# Reading an antibody interface on a DUF2969 protein

The starting design is an antibody Fv, modelled with its light-chain loops against the strands and loops of a DUF2969 domain-containing protein from Lactobacillaceae.

Target: MNLSKFDRQARGKIVFDDGQVLIGKIVDYTSSLDNDDEGAYLTIIPESGDLEGEYVECPENEVKFAEYLE

Starting design: VH: QVQLQQPGAELVRPGASVKLSCKASGYTLTNDASNWFKQRPDQGLEWIGRINIQSGRTHYNQKFKDKAILTVDRSSSTAYMQLSSLTSEDSAVYYCTRSYWDIFSLYDNQYWGQGTSVTVSS VL: DVVMTQTPLSLPVSLGDQASISCRSSQTPGPYRVPVAYHWYLQKPGQSPKLLIYKTSNRASGVPDRFSGSGSGTDFTLKISRVEAEDLGVYFCSQGSASSDTFGGGTKLEIK

The two are predicted to dock like this:
Amino acid sequence: MNLSKFDRQARGKIVFDDGQVLIGKIVDYTSSLDNDDEGAYLTIIPESGDLEGEYVECPENEVKFAEYLE
Amino acid sequence: QVQLQQPGAELVRPGASVKLSCKASGYTLTNDASNWFKQRPDQGLEWIGRINIQSGRTHYNQKFKDKAILTVDRSSSTAYMQLSSLTSEDSAVYYCTRSYWDIFSLYDNQYWGQGTSVTVSS
Amino acid sequence: DVVMTQTPLSLPVSLGDQASISCRSSQTPGPYRVPVAYHWYLQKPGQSPKLLIYKTSNRASGVPDRFSGSGSGTDFTLKISRVEAEDLGVYFCSQGSASSDTFGGGTKLEIK
């Protein structure tokens, strides 16, 4: 899925291909070029769980879909 | 030169609260954070939490979220940690820190206070 | 929770020896990454900790070049090329993230 459209900081949901889910603040998109050609990723700060408050990098090729919430 | 001033010792009674101060002098960054650590004898450093000096935003170690409250007074460049419901397990040296560059170091601890020795006894 | 494991717990040396201290971070499993940085500190007896190495290999201001840091992934090493008396104390590694700052249990560098 192309994740470059997630260009505003808002609450969102990221669902991975393995079924894992993160809900929190989507904060930034990093292109493959800006990641030394190691692939694009979306950054989220989860609002709960073991990763609460961390900056979590979600590789575009591992994400099944993402959406803003409300 | 940045210097962090902490009181040297606090003697408190079980069940009471104590508010520890950490005053920075010599320089104030617009984007710095203060960390707090607990060290008991013959033990390592336990991270208690972090407060961003500018925003007042906090992050806590889950172990300490019901024990410690971090605050900041930006006008005096002073960070505070209040410890509540004190027991003998809270007797320790408590360090505060400051870091200038979170973008370079991902929250290294460049400056350290000398520590406050808290003793909880009846 | 991240766990930082240091080895050895105690490192007896003679002055002038080379010393090497290892640190390993527990990994977060999953299809994602959490950005972190790794640091080293020295706590001399009766003193507060002092930053030695930040972001794996960068010496902090005033730290002699006999100290070097290296590593990748979750495995990190601090080396002292020639131990001096002022280097004795407890060494800590740490991992810093947006929401945490976790220290290892320490390695005591002491005279044989």

Numbering runs sequentially along each chain, not by an antibody scheme. Binder residues are marked VH or VL; unmarked residues belong to the target.

In CDR-L1, VL Pro31 rests against Phe16, Asp18, Gln20 and Glu62, and VL Tyr32 against Phe16, Leu51 and Val56. VL Arg33 forms a salt bridge and a backbone hydrogen bond with Glu57. CDR-L3 meets Gly53, Glu54 and Tyr55.

All structures and binding outcomes here are computed, not measured. Each candidate is compared with the parent sequence, the best design up to that point.

## Candidate 1

Problem: What follows from VL R33Y/V34F/S99T/S100T?

Solution: Computed binding drops sharply, and the model finds no reliable pose. Tyrosine cannot replace the salt bridge from VL Arg33 to Glu57. That is a plausible cause, but VL Val34 and VL Ser99, both against Glu54, change too.

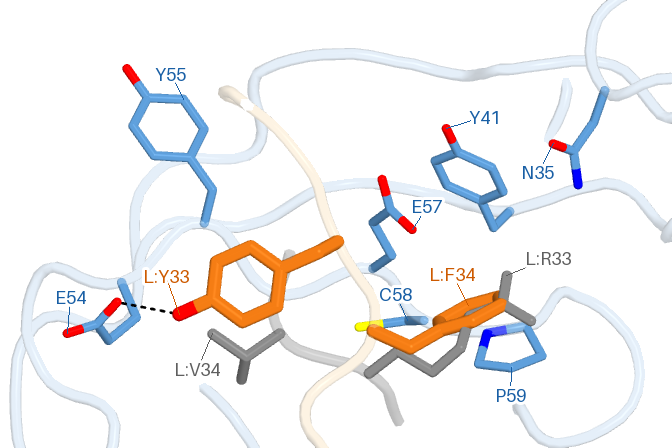
VL V34F/R33Y near Glu54, Tyr55 and Glu57, with old side chains gray, new ones orange and target residues blue. Throughout, dashed lines are the polar contacts of just the one model drawn; the description keeps to bonds found in a majority of the models.

## Candidate 2

Problem: How does VL G30N/A98L fare?

Solution: It is far less likely to bind, by the model, and its placement is uncertain. In the parent sequence, VL Gly30 only grazes Gln20, while VL Ala98 lies against Tyr55. Leucine may crowd that ring, or the loop may need glycine's flexibility.

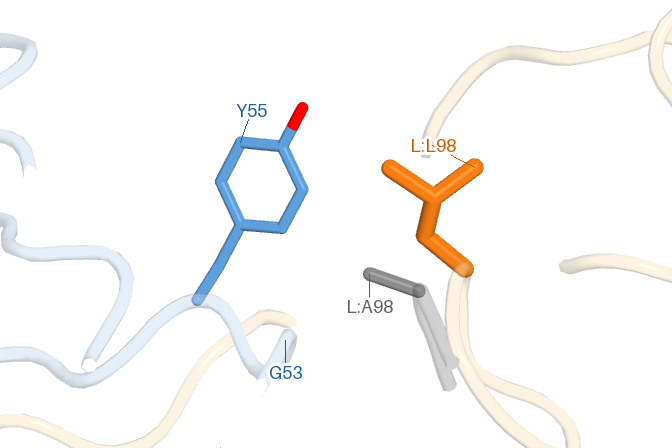
VL A98L, overlaid on the parent's pose, beside Gly53 and Tyr55.

## Candidate 3

Problem: What does VL G30I/P31L/P35D/S97N do?

Solution: The combination is computed to be highly unfavorable, with no dependable docking. It removes the VL Pro31 ring from the Phe16 patch and puts an acid at VL position 35, beside acidic Glu57. Lost shape and charge repulsion could both contribute.

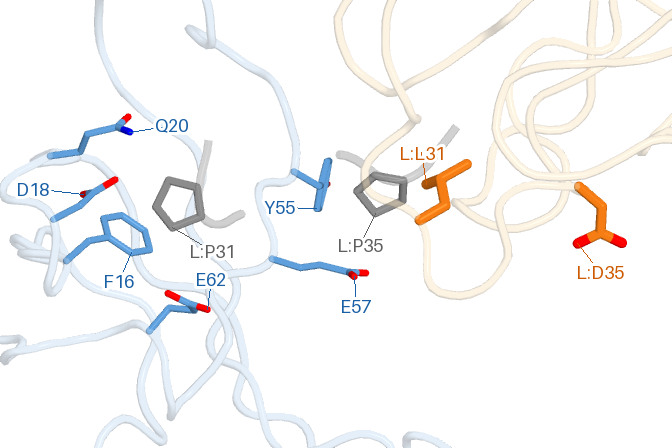
VL P31L/P35D on the parent's pose, near Phe16, Asp18, Gln20 and Glu57.

## Candidate 4

Problem: What happens with VL Y32K/R33A?

Solution: Computed binding falls steeply, leaving the pose unresolved. Lysine brings charge to the hydrophobic patch of Phe16, Leu51 and Val56, while alanine cannot form a salt bridge with Glu57. Either loss could explain the result.

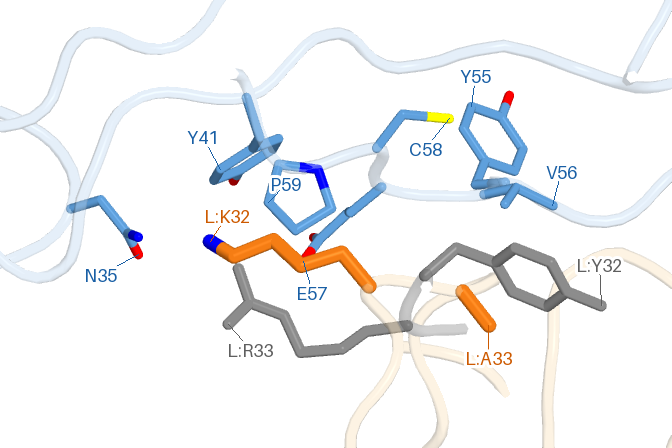
VL Y32K/R33A superimposed on the parent's pose, near Val56 and Glu57.

## Candidate 5

Problem: How does VL P35S/S99Q compare?

Solution: Computed binding goes up greatly, and this becomes the parent sequence. VL Pro35 simply leaned on Glu57. Serine hydrogen-bonds to Glu57, packs against Tyr55 and pairs with its backbone, probably because it has the backbone NH that proline lacks.

VL Ser99 already touched Gly53 and hydrogen-bonded to Glu54. Glutamine lies against both, bonding to the Gly53 backbone and, through its own backbone, to Glu54. The two changes share the credit.

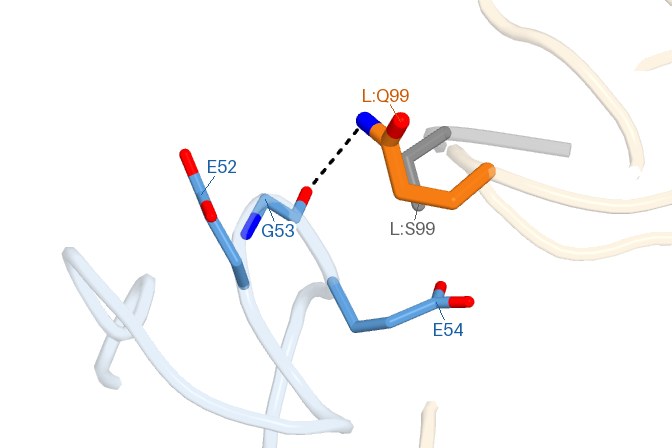
VL S99Q beside Glu52, Gly53 and Glu54.

## Candidate 6

Problem: What comes of VH W101F with VL S35T/S97L?

Solution: The set is computed to be unfavorable. VL Thr35 keeps the serine's contacts, so the cost probably lies elsewhere. In CDR-H3, phenylalanine loses the contact VH Trp101 has with Tyr55. VL Leu97 touches Glu54 but lacks the hydroxyl that bonded to it, and VL Arg33 no longer packs against Glu57.

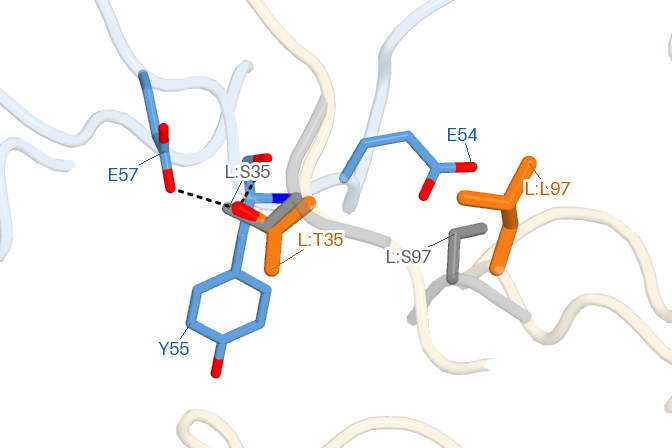
VL S35T/S97L near Glu54, Tyr55 and Glu57.

## Candidate 7

Problem: What is the effect of VL G30S/S35Y/A98Q/Q99T?

Solution: The model makes binding much less likely and settles on no clear pose. VL Ser35 and VL Ala98 are small residues against Tyr55, and their larger replacements may not fit together. The glutamine that bonded to the Gly53 backbone is also gone.

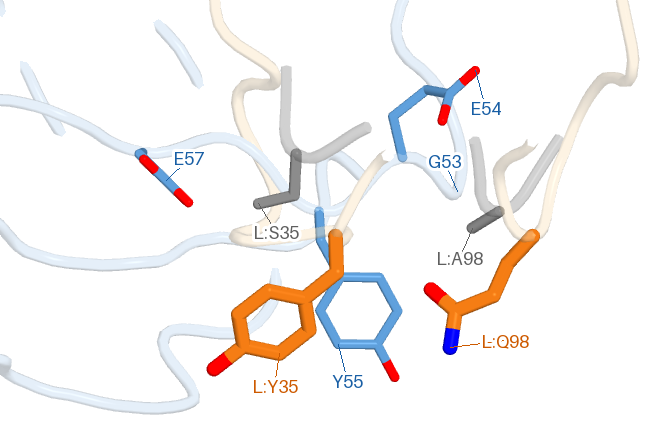
VL S35Y/A98Q placed on the parent's pose, near Glu54, Tyr55 and Glu57.

## Candidate 8

Problem: Where does VH R57K/D108E with VL S35V/Q99V lead?

Solution: Computed binding goes up, and all these changes carry forward. VL Val35 gives up serine's side-chain hydrogen bonds but keeps the backbone pairing with Tyr55, packing against it and Glu57. VL Val99 rests on Gly53 and Glu54 without glutamine's hydrogen bonds, and the VL Ala98 backbone loses its bond to Glu54.

Compact nonpolar packing may make up for these losses. The VH positions have no steady target contact, though an indirect contribution remains possible.

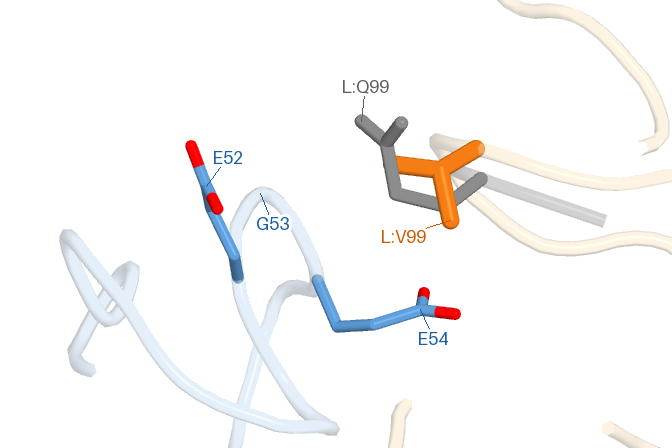
VL Q99V next to Glu52, Gly53 and Glu54.

## Candidate 9

Problem: What does VH Q54Y/S55D/Q110E bring?

Solution: It is more likely to bind, by the model, and becomes the parent sequence. None of these CDR-H2 and CDR-H3 positions touches the target consistently, before or after. The VL Ala98 backbone regains its hydrogen bond to Glu54, but the contacts do not explain how these changes help.

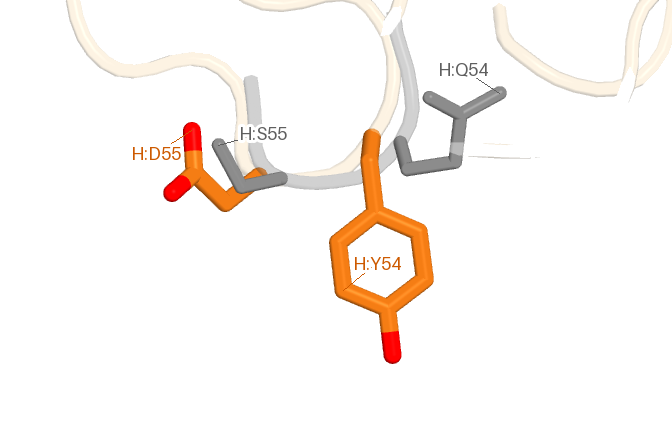
VH Q54Y/S55D, with no target residue close enough to draw.

## Candidate 10

Problem: How does VH W101L with VL G30S/R33K/V35M perform?

Solution: Computed binding goes down. VL Lys33 keeps the backbone bond to Glu57 but loses arginine's salt bridge and packing, suggesting that positive charge alone is insufficient. VL Met35 preserves valine's contacts. VH Leu101 loses a faint touch on Tyr55, and VL position 30 stays clear of the target.

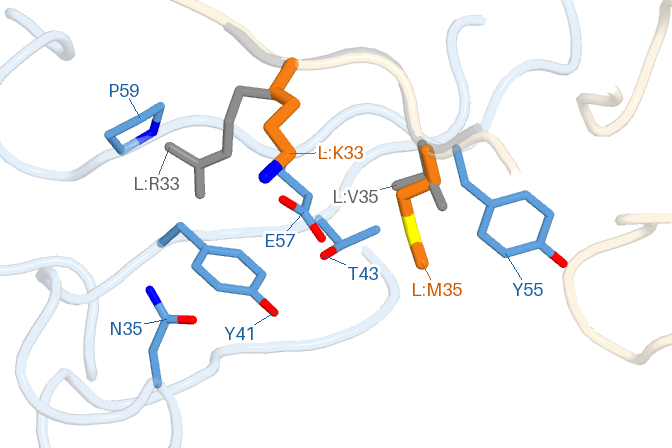
VL R33K/V35M near Tyr41, Tyr55 and Glu57.

## Candidate 11

Problem: What results from VL Y32I/V35Y/V99H/S100N?

Solution: These changes are computed to be strongly unfavorable, and no trustworthy pose emerges. Isoleucine is hydrophobic but may not span Phe16, Leu51 and Val56 as VL Tyr32 does. Rings also replace the compact valines against Tyr55 and Gly53, so blame cannot be assigned.

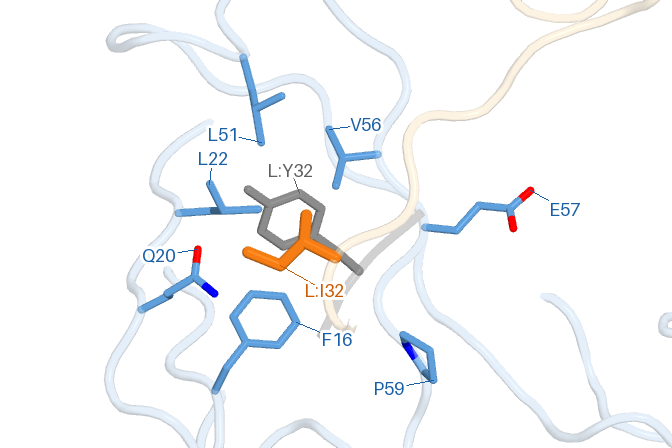
VL Y32I facing Phe16, Leu22, Leu51 and Val56.

## Candidate 12

Problem: How does the model respond to VL Y32Q/R33H?

Solution: Binding becomes far less likely, and the model cannot place the antibody with confidence. Glutamine offers the Phe16 patch a polar amide instead of an aromatic ring. Histidine, shorter than arginine and mostly neutral, is probably a poor partner for Glu57.

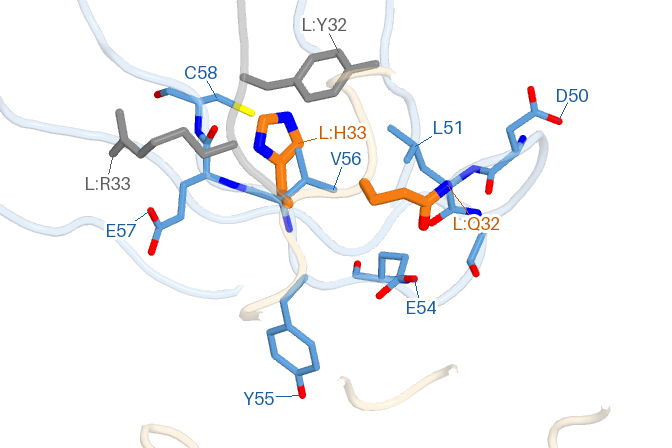
VL R33H/Y32Q overlaid on the parent's pose, near Leu51, Val56 and Glu57.

## Candidate 13

Problem: What follows from VL R33K/V35M/S97D/A98G?

Solution: Computed binding goes down sharply, without a well-defined pose. Candidate 10 stays docked with the same lysine and methionine, which casts suspicion on the CDR-L3 changes. Aspartate may repel Glu54, to which VL Ser97 bonds, and glycine removes the methyl group VL Ala98 offers Tyr55.

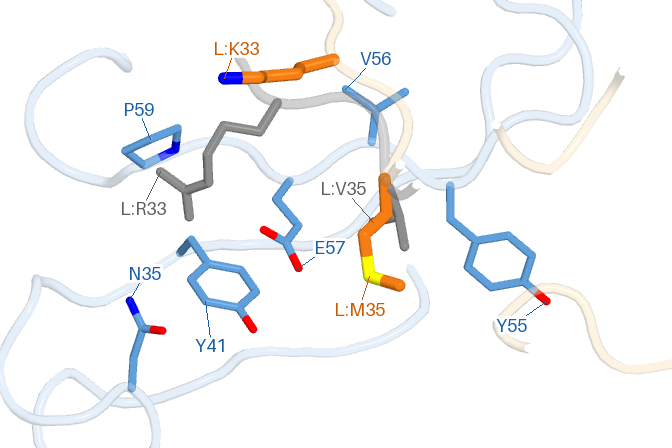
VL R33K/V35M set on the parent's pose, near Tyr55 and Glu57.

## Candidate 14

Problem: How does VL R33H/V34L/S97I/S100T compare?

Solution: A large fall in computed binding leaves the docking uncertain. The changes remove both the arginine that pairs with Glu57 and the serine hydroxyl that bonds to Glu54. Leaving these acids without their partners may be the cost, though the accompanying changes near Glu54 could matter too.

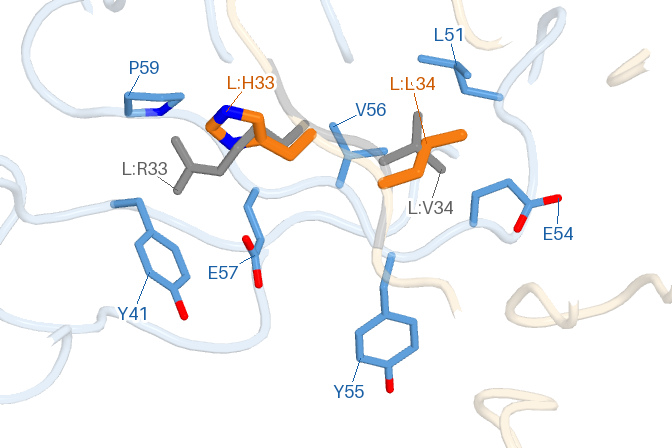
VL R33H/V34L near Glu54, Val56 and Glu57.

## Candidate 15

Problem: What does VL V34L/A98H do?

Solution: This pair is less likely to bind, by the model. VL Leu34 packs against Glu54 as valine does. VL His98 still touches Tyr55 but loses alanine's backbone hydrogen bond to Glu54, perhaps because the larger side chain displaces the loop.

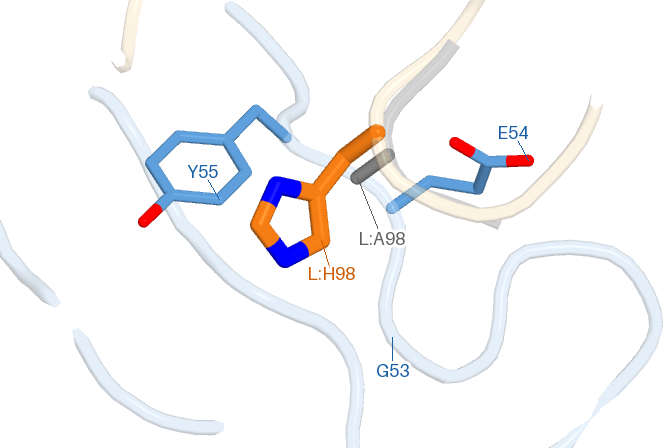
VL A98H beside Gly53, Glu54 and Tyr55.

## Candidate 16

Problem: What happens with VH I103F and VL P31L/Y32D/V99M?

Solution: Computed binding drops heavily, and the pose shifts. VL Asp32 has no lasting contact, consistent with a charge being unsuited to the hydrophobic patch. VL Leu31 leaves proline's site for Leu51. VL Arg33 trades its Glu57 salt bridge for one with Asp18, also reaching Phe16 and Gln20.

VH Phe103 packs against Tyr55, which isoleucine only brushed, and VL Met99 adds a backbone bond to Glu54. These new contacts apparently cannot offset the rearrangement of CDR-L1.

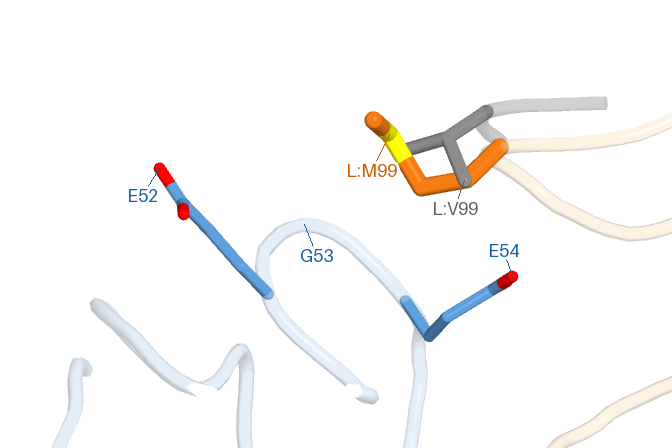
VL V99M near Glu52, Gly53 and Glu54.

## Candidate 17

Problem: What is the effect of VL Y32G/R33K/A98S/V99I?

Solution: The set is computed to be very unfavorable, with no convincing pose. Glycine leaves no side chain to cover Phe16, Leu51 and Val56, and lysine has already lost the Glu57 salt bridge in candidate 10. These losses probably matter more than the modest enlargements in CDR-L3.

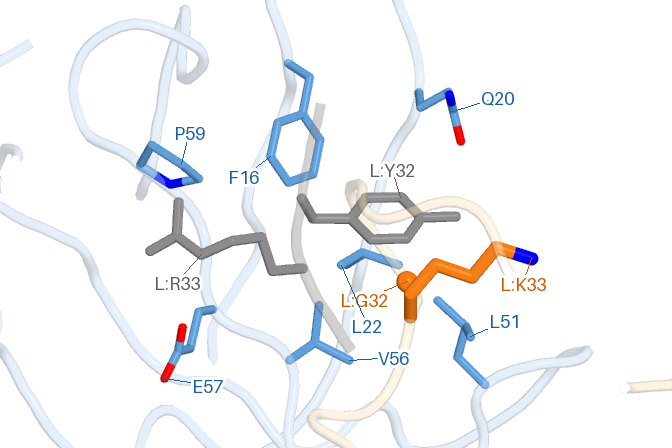
VL Y32G/R33K on the parent's pose, near Phe16, Leu51, Val56 and Glu57.

## Candidate 18

Problem: How does VL A98Q/V99T fare?

Solution: Computed binding declines. VL Thr99 keeps valine's packing and adds a hydrogen bond to Glu54. However, VL Gln98 touches Tyr55 without alanine's backbone bond to Glu54, and VL Arg33 loses its packing against Glu57. The resemblance to candidate 15 suggests that bulk at VL position 98 is costly.

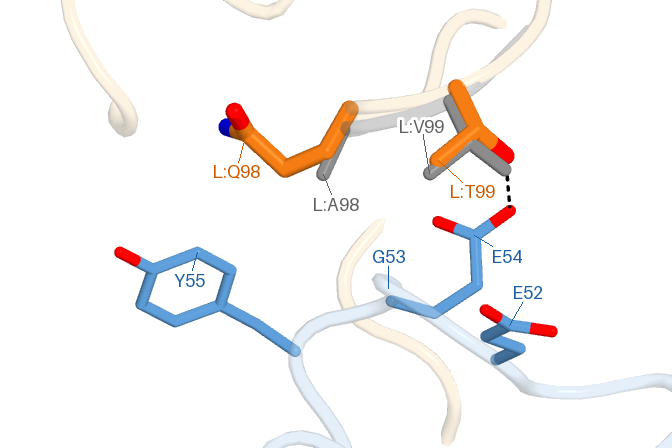
VL V99T/A98Q beside Gly53, Glu54 and Tyr55.

## The resulting design

Candidate 9 is the best overall, with a confidently predicted interface and computed binding far above the start. It carries VH Q54Y/S55D/R57K/D108E/Q110E and VL P35V/S99V.

Final design: VH: QVQLQQPGAELVRPGASVKLSCKASGYTLTNDASNWFKQRPDQGLEWIGRINIYDGKTHYNQKFKDKAILTVDRSSSTAYMQLSSLTSEDSAVYYCTRSYWDIFSLYENEYWGQGTSVTVSS VL: DVVMTQTPLSLPVSLGDQASISCRSSQTPGPYRVVVAYHWYLQKPGQSPKLLIYKTSNRASGVPDRFSGSGSGTDFTLKISRVEAEDLGVYFCSQGSAVSDTFGGGTKLEIK

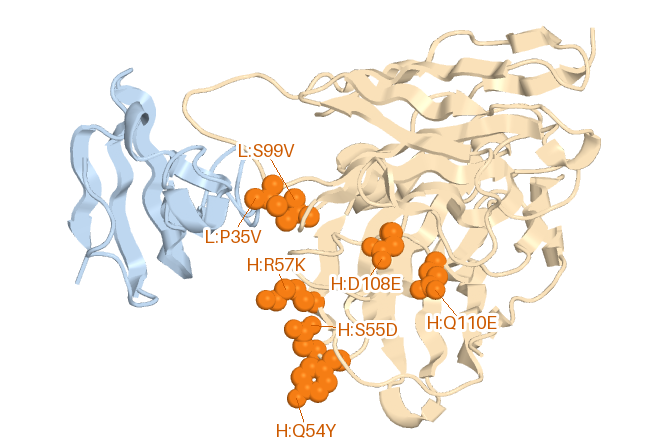
The whole final complex, with the target pale blue, the binder pale orange and side chains that differ from the start as orange spheres.

## What this target wants

Every candidate combines changes, so preferences at individual positions are inferences.

The predictions favor an interface carried by the light chain. In CDR-L1, they favor proline at VL position 31 against Phe16 and its polar neighbors, tyrosine's broad ring at VL position 32 over Phe16, Leu51 and Val56, and arginine at VL position 33 for Glu57. VL Val34 rests on Glu54. VL position 35 suits a compact residue, such as valine or serine, whose backbone can pair with Tyr55.

In CDR-L3, they favor the VL Ser97 hydroxyl for Glu54, a small VL Ala98 against Tyr55, and packing over Gly53 and Glu54 from VL position 99, where valine and glutamine both appear in improved designs.

The predictions argue against replacing VL Tyr32 or VL Arg33, even with similar residues, placing acids beside Glu54 or Glu57, and putting tyrosine at VL position 35 or bulky side chains at VL position 98.